# Side-chain changes at a nanobody interface with a Treponema CYTH domain protein

The target is a CYTH domain-containing protein from Treponema, possibly a single domain of it, with the sequence: MTEIEIKARVKDRAGLEERLNEIATFTMQVFRDDTYYGLTKETRCKLRVRRETLLTGGGEEKKTLLTYKRKEMRTLPDGSSSEVNDEKETAIQDADVLEAFLKDSGFLVTLKKHKDVKDWELCVKKESFPKEAEIGQDLTATFELCNVPPLGDFLEIEILSPVDNPCAIEAIQKKLHELLALVGIGEDQIENRYYSELLRAYGNQFA

The starting binder is a nanobody (VHH) with the sequence: EVQLVESGGGLVQAGGSLRLSCVASGITLEKDINAWYRQPPGNERDWVATIFKKLTIYADSVKGRFTVSRDNAKNTLYLQMNSLEPEDTATYYCWDFDNDIWGQGTLVTVSS

Here is the predicted structure of the unmutated complex.
């Protein structure tokens, strides 16, 4: 499955939420608190501790995830570099113990991010794609209405594609732009930068 | 055969009004998301308005001047365009979300 997505800034959160409730089906709300760790700026190892609170109907589900990403840069015979990535994720029960160990072992907090997310889903009929895309099934568009302090509100729209041919990717990208327009989000609101880039530019003070 | 056919375009003076129609055949508009787009000469298609059930949404450039509506008995989508400006000159298209089909378009020319 290939994830294809688009992100845009939101001017009127309340109005957009009302429109999403009419066009799509609300599925969940989740709070995510991420803390990123690294040894020093020379290290290739990156760790993320993610604390999630999922709101479902009348209840809450909490879990904590450890994500480990290892990068290795190798010098090729022509003098250029090649990046090797290894990424693993697991649930853990007691992040406080782990974080105490990380800090005692010399890991530094490199970024903190909070994200309040509400999700809606909309069925995208297979007939709405060109035949050349070879999309043989209905797809789901997920609308994520996010608050990312101190950046503000964003809308992310994602479609998971069962195929990855260039025609399918292009068709889905076009569909994502159409979905933004359908909920009243202008092209000038599209944000191509990652949240990490935006947070650094804002001067993230809670590392 | 699934088809959308726009009509009602023409030449109008600035400040005037036009009503565009889009008749659908082979599909039922009532339960789908429908939209109007327009393509100014030499430019890309721009979103104008969306209708779904009772929900209507408009681009900022047309809000307050344009009204989208639907007659389910006639399977027809409408765009009422008031207080027209030369910048509204474009070929207007109706569009159906579930089937990703477009009409052939109807030209609106607003003279100053």

The target site joins a helical stretch bearing R19, E22 and I23, another running from K175 to V183, and a segment from L122 to P130 that includes strand, loop and helix. The nanobody initially meets it with CDR1, CDR2, CDR3 and the framework residue W47. Numbering is sequential along each chain, rather than following an antibody scheme.

All structures and effects on binding are computed, and none has been tested experimentally. Each variant is compared with its parent, the best design up to that point.

## 1. I33M

The binder's I33, in CDR1, rests against target L182. Once I33M is made, the predicted interaction is greatly strengthened, and this variant becomes the parent.

Methionine keeps the L182 contact, while binder L55 leaves target I23 and binder F97 leaves target L122. A flexible hydrophobic chain may fit this setting more easily, but the contacts do not explain the gain.

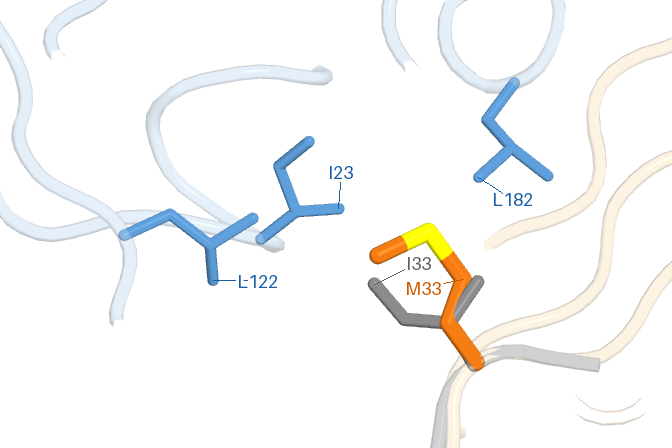
I33M beside target I23, L122 and L182, with the old side chain gray, the new one orange and target residues blue. Throughout, dashed lines are the polar contacts of just the one model drawn; the text goes by what most predictions agree on, which may be fewer bonds.

## 2. W95Y + D100N

In CDR3, W95 lies against target E178 and L182, while D100 touches target S128 and sits near the like charge of E178. The W95Y + D100N variant is predicted to be a better binder and is carried forward.

Y95 stays against E178 and hydrogen-bonds to it and to target K175. N100 retains S128 and also hydrogen-bonds to K175, while binder W47 gains L182. Relief of repulsion and better polar pairing are plausible causes, although this variant cannot separate the changes.

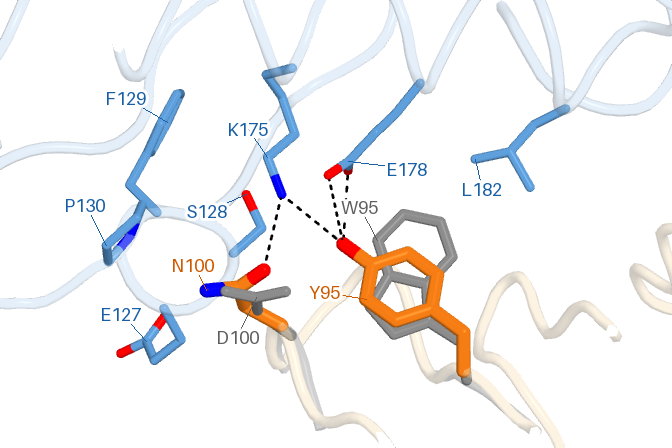
W95Y + D100N with target E127, S128, F129, P130, K175, E178 and L182.

## 3. K54R

K54, in CDR2, has no persistent contact with the target. K54R can be regarded as a large downgrade to predicted binding, so the parent stays.

The variant cannot be placed reliably on the target. Arginine preserves the charge with a bulkier end group, and no known contact accounts for the loss.

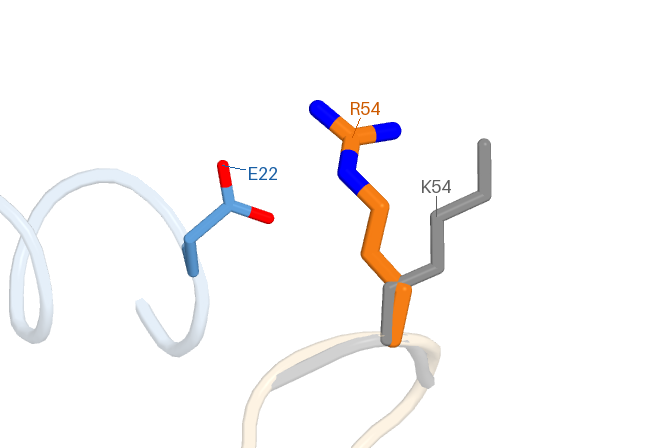
K54R near target E22, with the variant laid onto the parent's pose.

## 4. N34M + K54R

Neither N34 in CDR1 nor K54 in CDR2 touches the target consistently. Put simply, N34M + K54R is expected to make the binder hold less tightly, and the changes are dropped.

Neither new side chain finds a lasting partner. Binder F97 gains target E178, but binder N100 loses its hydrogen bond to target K175. The setback is smaller than with K54R alone, so M34 may compensate indirectly.

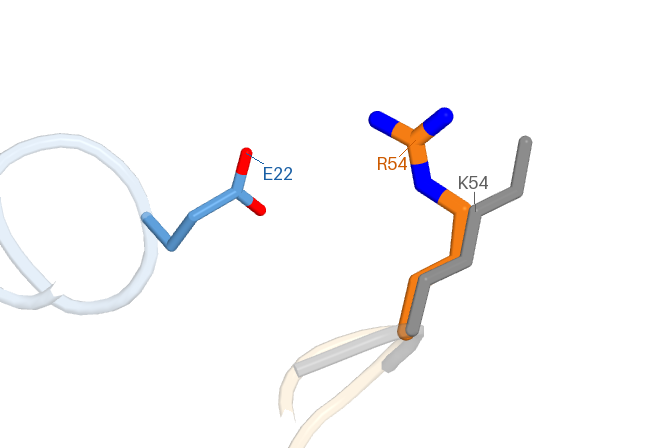
K54R near target E22.

## 5. F52Y + N100Y

F52, in CDR2, lies against target E22 and I23; N100, in CDR3, touches target S128 and hydrogen-bonds to K175. For the F52Y + N100Y variant, computed binding is much weaker than the parent's, and the parent is kept.

No dependable binding geometry emerges. The added hydroxyl at 52 could be awkward beside I23, or a ring at 100 could crowd a site suited to a small amide.

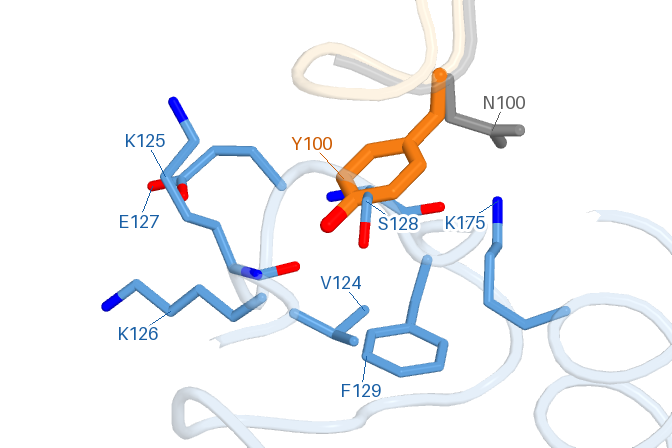
N100Y laid onto the parent's pose, with target V124 to F129 and K175.

## 6. I57T + Y95N

I57, in CDR2, contacts target R19 and V183, while Y95 in CDR3 hydrogen-bonds to target K175 and E178. The modeled interaction of I57T + Y95N loses much of the parent's strength, and the variant is discarded.

T57 instead touches target G184 and hydrogen-bonds to the backbone of A181 and L182. N95 has no stable partner, probably because it is too short. Binder F97 gains E178 and binder W47 loses L182. The new backbone bonds apparently cannot offset the losses.

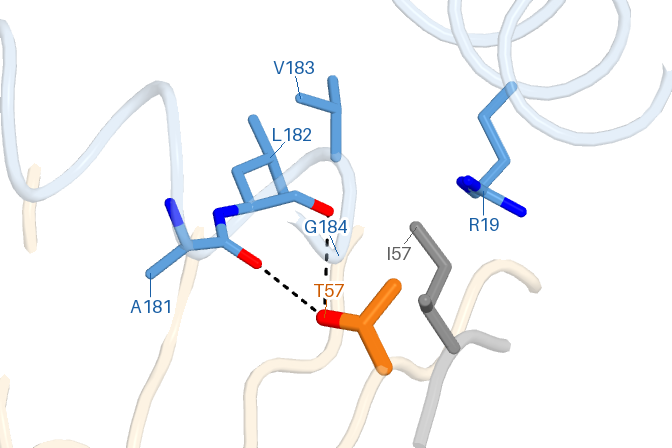
I57T with target R19, A181, L182, V183 and G184.

## 7. F52Y + N100D

These changes replace the binder ring against target E22 and I23 and the binder amide bonded to target K175. With F52Y + N100D in place, the predicted interaction is severely undermined, and the parent remains.

The variant's placement is uncertain. Aspartate would restore a negative charge near target E178. However, earlier designs docked with D100, and F52Y is shared with variant 5, which casts suspicion on the tyrosine without isolating it.

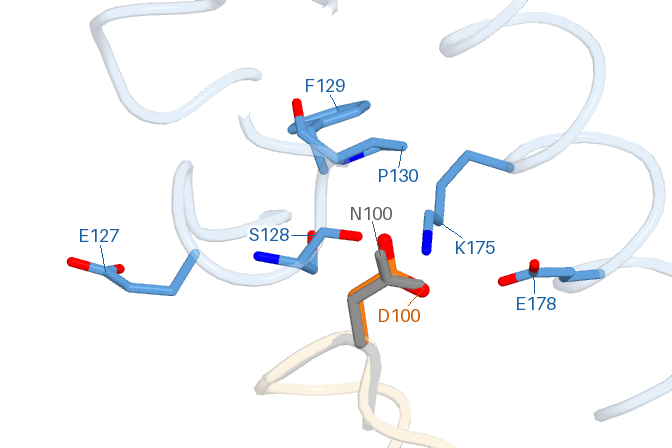
N100D laid onto the parent's pose, with target E127 to P130, K175 and E178.

## 8. M33I + N34M + N99Y

In CDR1, M33 touches target L182 and N34 has no regular partner; in CDR3, N99 only grazes target E127 and S128. M33I + N34M + N99Y gives what is probably a better binder in the model, and it becomes the parent.

The restored I33 contacts target I23 and L122 as well as L182. Y99 lies against E127, and binder F97 gains a backbone hydrogen bond to S128. M34 makes no steady contact but might help position CDR1. Fuller packing may explain the gain, and the preference at 33 seems to depend on its surroundings.

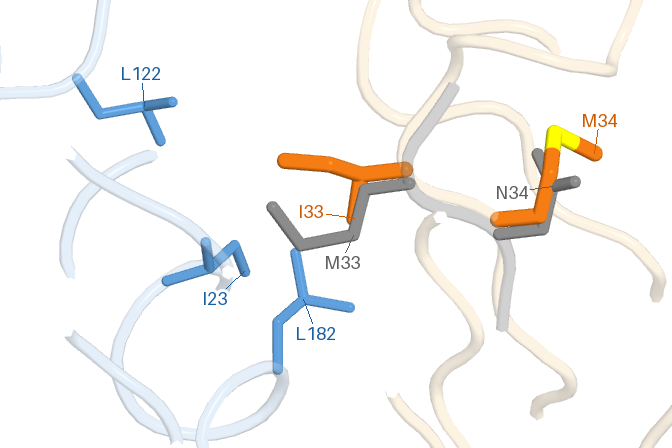
M33I + N34M with target I23, L122 and L182.

## 9. L55R + I57L + Y95M

In CDR2, L55 contacts target R19 and E22, and I57 contacts R19 and V183. Y95 bonds to target K175 and E178. L55R + I57L + Y95M amounts to a major downgrade in predicted binding and is not adopted.

The model finds no convincing pose. Arginine could be repelled by R19, leucine alters the shape offered to V183, and methionine lacks tyrosine's hydroxyl; any of these may contribute.

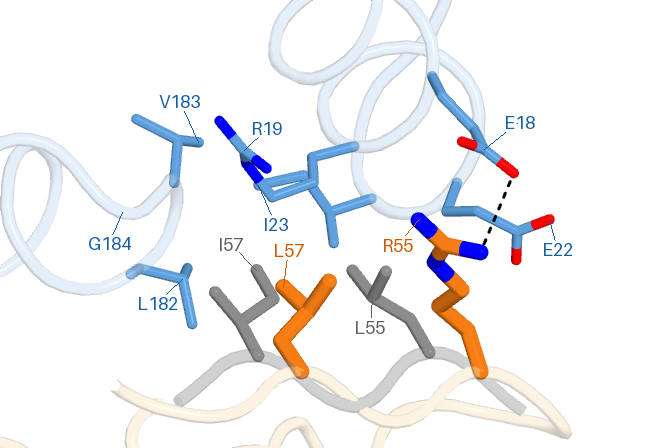
L55R + I57L with target E18, R19, E22, I23, L182, V183 and G184.

## 10. Y95F

This change removes only the hydroxyl of binder Y95, which hydrogen-bonds to target K175 and E178. In short, Y95F is predicted to make the binder hold far less tightly, so tyrosine stays.

F95 still lies against E178 but cannot form those bonds. Binder F97 also loses target V124, and both F97 and binder D98 lose their backbone hydrogen bonds to target S128. The hydroxyl therefore appears to help anchor the rest of CDR3.

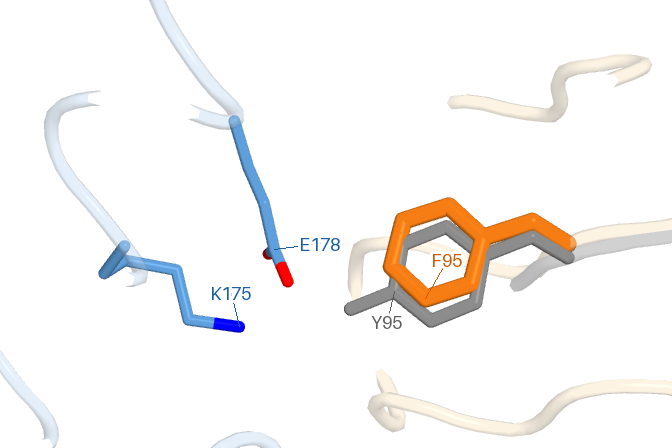
Y95F with target K175 and E178.

## 11. F97L

F97, in CDR3, sits among target V124, K175, L179 and L182, with a backbone hydrogen bond to S128. The predicted binding of the F97L variant is far weaker than that of the parent, which is retained.

L97 keeps only L182. Binder D98 gains target K125, but binder I33, T50 and I57 lose target I23, L182 and V183, respectively. Leucine is hydrophobic, yet seemingly too small to fill the ring's space.

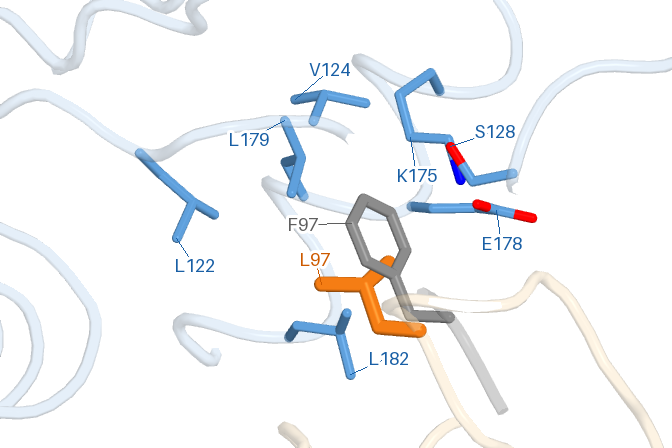
F97L with target L122, V124, S128, K175, E178, L179 and L182.

## 12. D98T

D98, in CDR3, forms a backbone-to-backbone hydrogen bond with target S128. The computed interaction of D98T falls far below the parent's, and aspartate is kept.

T98 touches target K125 but lacks the S128 bond. Neighboring F97 loses target V124 and its own S128 bond, while gaining E178. Branched threonine may disfavor the loop shape that presents these backbone groups.

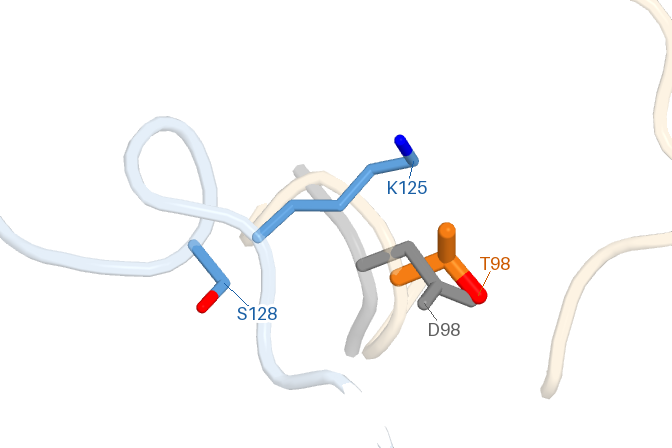
D98T with target K125 and S128.

## 13. D32N + Y99H

D32, in CDR1, only brushes target K125, while Y99 in CDR3 rests on target E127. Once D32N + Y99H is introduced, the predicted interaction is sharply weakened, and the parent stands.

N32 has no lasting contact, and H99 merely skims E127 and S128. Binder F97 gains target E178, but binder I33, W47 and F52 lose target L122, L182 and E22, respectively. Either the smaller ring or the missing charge near K125 could be responsible.

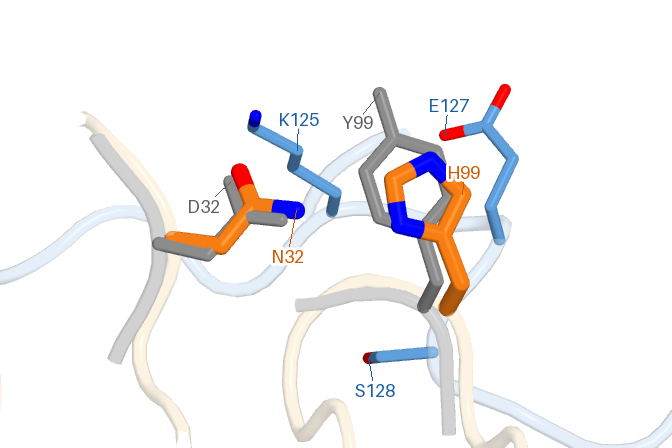
D32N + Y99H with target K125, E127 and S128.

## 14. Y95R

Binder Y95 lies against target E178 and hydrogen-bonds to both it and K175. Y95R is predicted to be a much worse binder and is set aside.

R95 forms a salt bridge with E178 but brings positive charge close to K175. Binder D98 gains target K125, and binder N100 bonds to the S128 backbone. However, binder I33 loses target I23 and L122, and binder T50 loses its bond to the L182 backbone. A neutral hydroxyl, able to donate and accept hydrogen bonds, probably suits these opposite charges better.

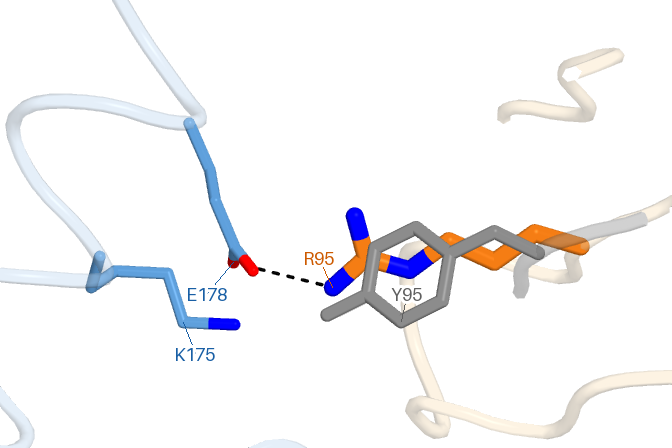
Y95R with target K175 and E178.

## 15. T50Y + I57F + Y95R

In CDR2, T50 touches target L182 and hydrogen-bonds to its backbone, and I57 contacts target R19 and V183. Y95 links target K175 and E178. T50Y + I57F + Y95R represents a steep downgrade in expected binding and is not carried forward.

No trustworthy pose is obtained. Y95R is already unfavorable alone, and the larger CDR2 side chains may add crowding.

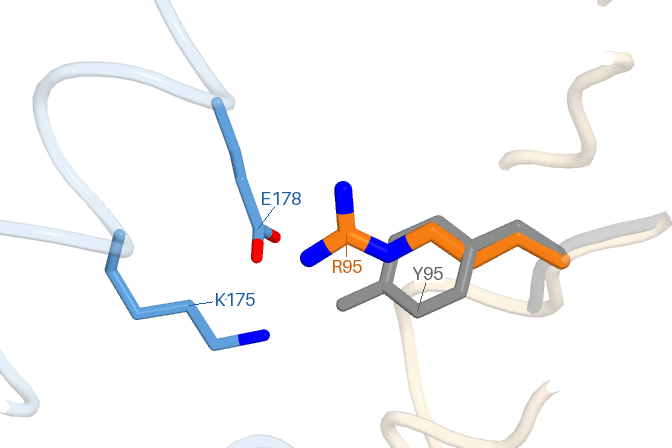
Y95R with target K175 and E178, with the variant laid onto the parent's pose.

## 16. D32Y + I33V + Y95L

In CDR1, D32 grazes target K125 and I33 contacts target I23, L122 and L182. Y95 bonds to target K175 and E178. Together, D32Y + I33V + Y95L is predicted to loosen the binder's hold greatly, leaving the parent in place.

The binding geometry is unresolved. Leucine lacks the hydroxyl at 95, valine may underfill the hydrophobic patch, and tyrosine replaces a charge with bulk, but their effects cannot be separated.

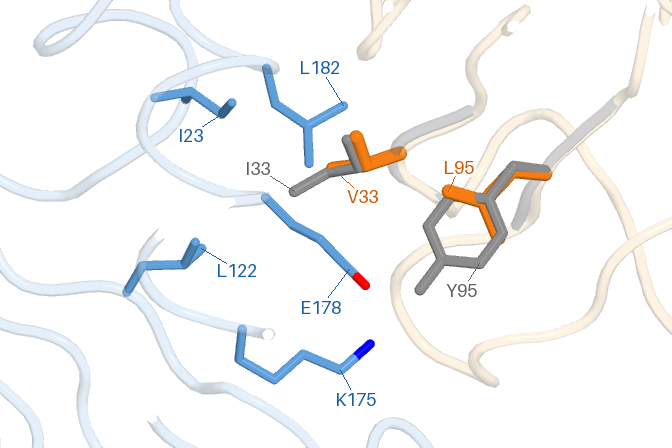
I33V + Y95L laid onto the parent's pose, with target I23, L122, K175, E178 and L182.

## 17. I57V + F97R

Binder I57 contacts target R19 and V183, while binder F97 lies among target V124, K175, L179 and L182. For I57V + F97R, modeled binding is much weaker than the parent's, and neither change is kept.

The nanobody shifts, leaving V57 against L182 and R97 against target E178. Binder F52 gains target L122 and L182, and binder K54 gains a backbone hydrogen bond to target E22, but binder I33 loses I23, L122 and L182. Arginine probably suits the ring's largely hydrophobic site poorly, although I57V may contribute.

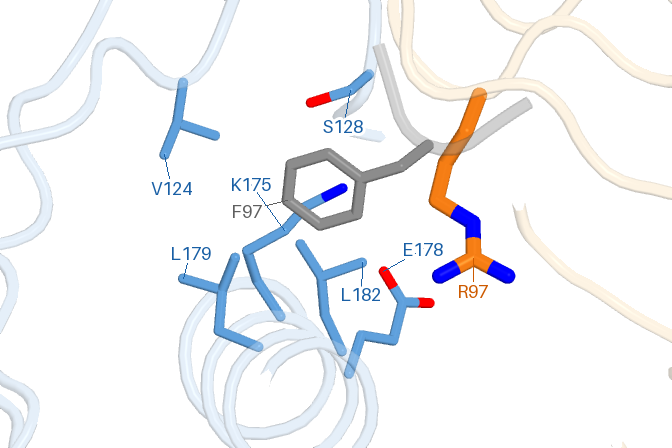
F97R with target V124, S128, K175, E178, L179 and L182.

## The final design and the target's preferences

The best design is variant 8, which differs from the start by N34M + W95Y + N99Y + D100N. It is predicted to bind far better than the starting nanobody, with a confidently modeled interface.

Its sequence is: EVQLVESGGGLVQAGGSLRLSCVASGITLEKDIMAWYRQPPGNERDWVATIFKKLTIYADSVKGRFTVSRDNAKNTLYLQMNSLEPEDTATYYCYDFDYNIWGQGTLVTVSS

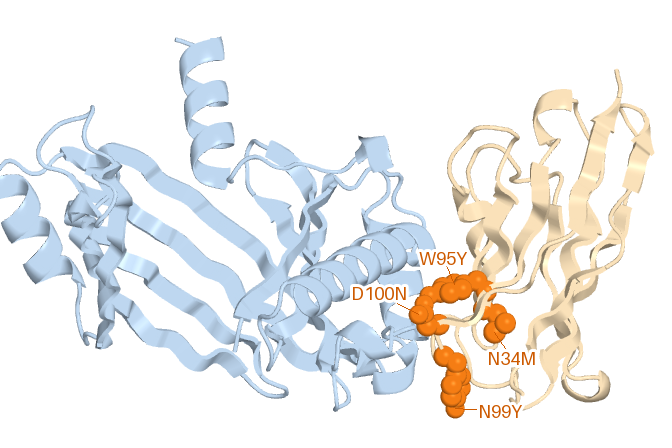
The final complex, with the target pale blue, the binder pale orange and side chains that differ from the start as orange spheres.

The predictions favor a hydrophobic core around target L182, supplied by binder I33, W47, T50 and F97. Position 97 is best served by phenylalanine, which also reaches target V124 and L179. Position 33 suits isoleucine or methionine, depending on context. Binder F52, L55 and I57 cover target R19, E22, I23 and V183, although their replacements were tested only in combinations.

Beside this core, the predictions favor neutral hydrogen-bonding groups facing target K175 and E178: tyrosine at 95, whose hydroxyl has direct support, and probably asparagine at 100. Binder F97 and D98 hold target S128 through backbone hydrogen bonds. Y99 against target E127 and the non-contacting M34 belong to the best design, but neither was tested alone.

The models argue against removing the hydroxyl or adding positive charge at 95, shrinking the side chain at 97, and placing threonine at 98 or arginine at 54. Tyrosine at 52 is also suspect. Overall, they favor preserving the hydrophobic core and the CDR3 hydrogen bonds together, rather than trading either for an isolated salt bridge or a new peripheral contact.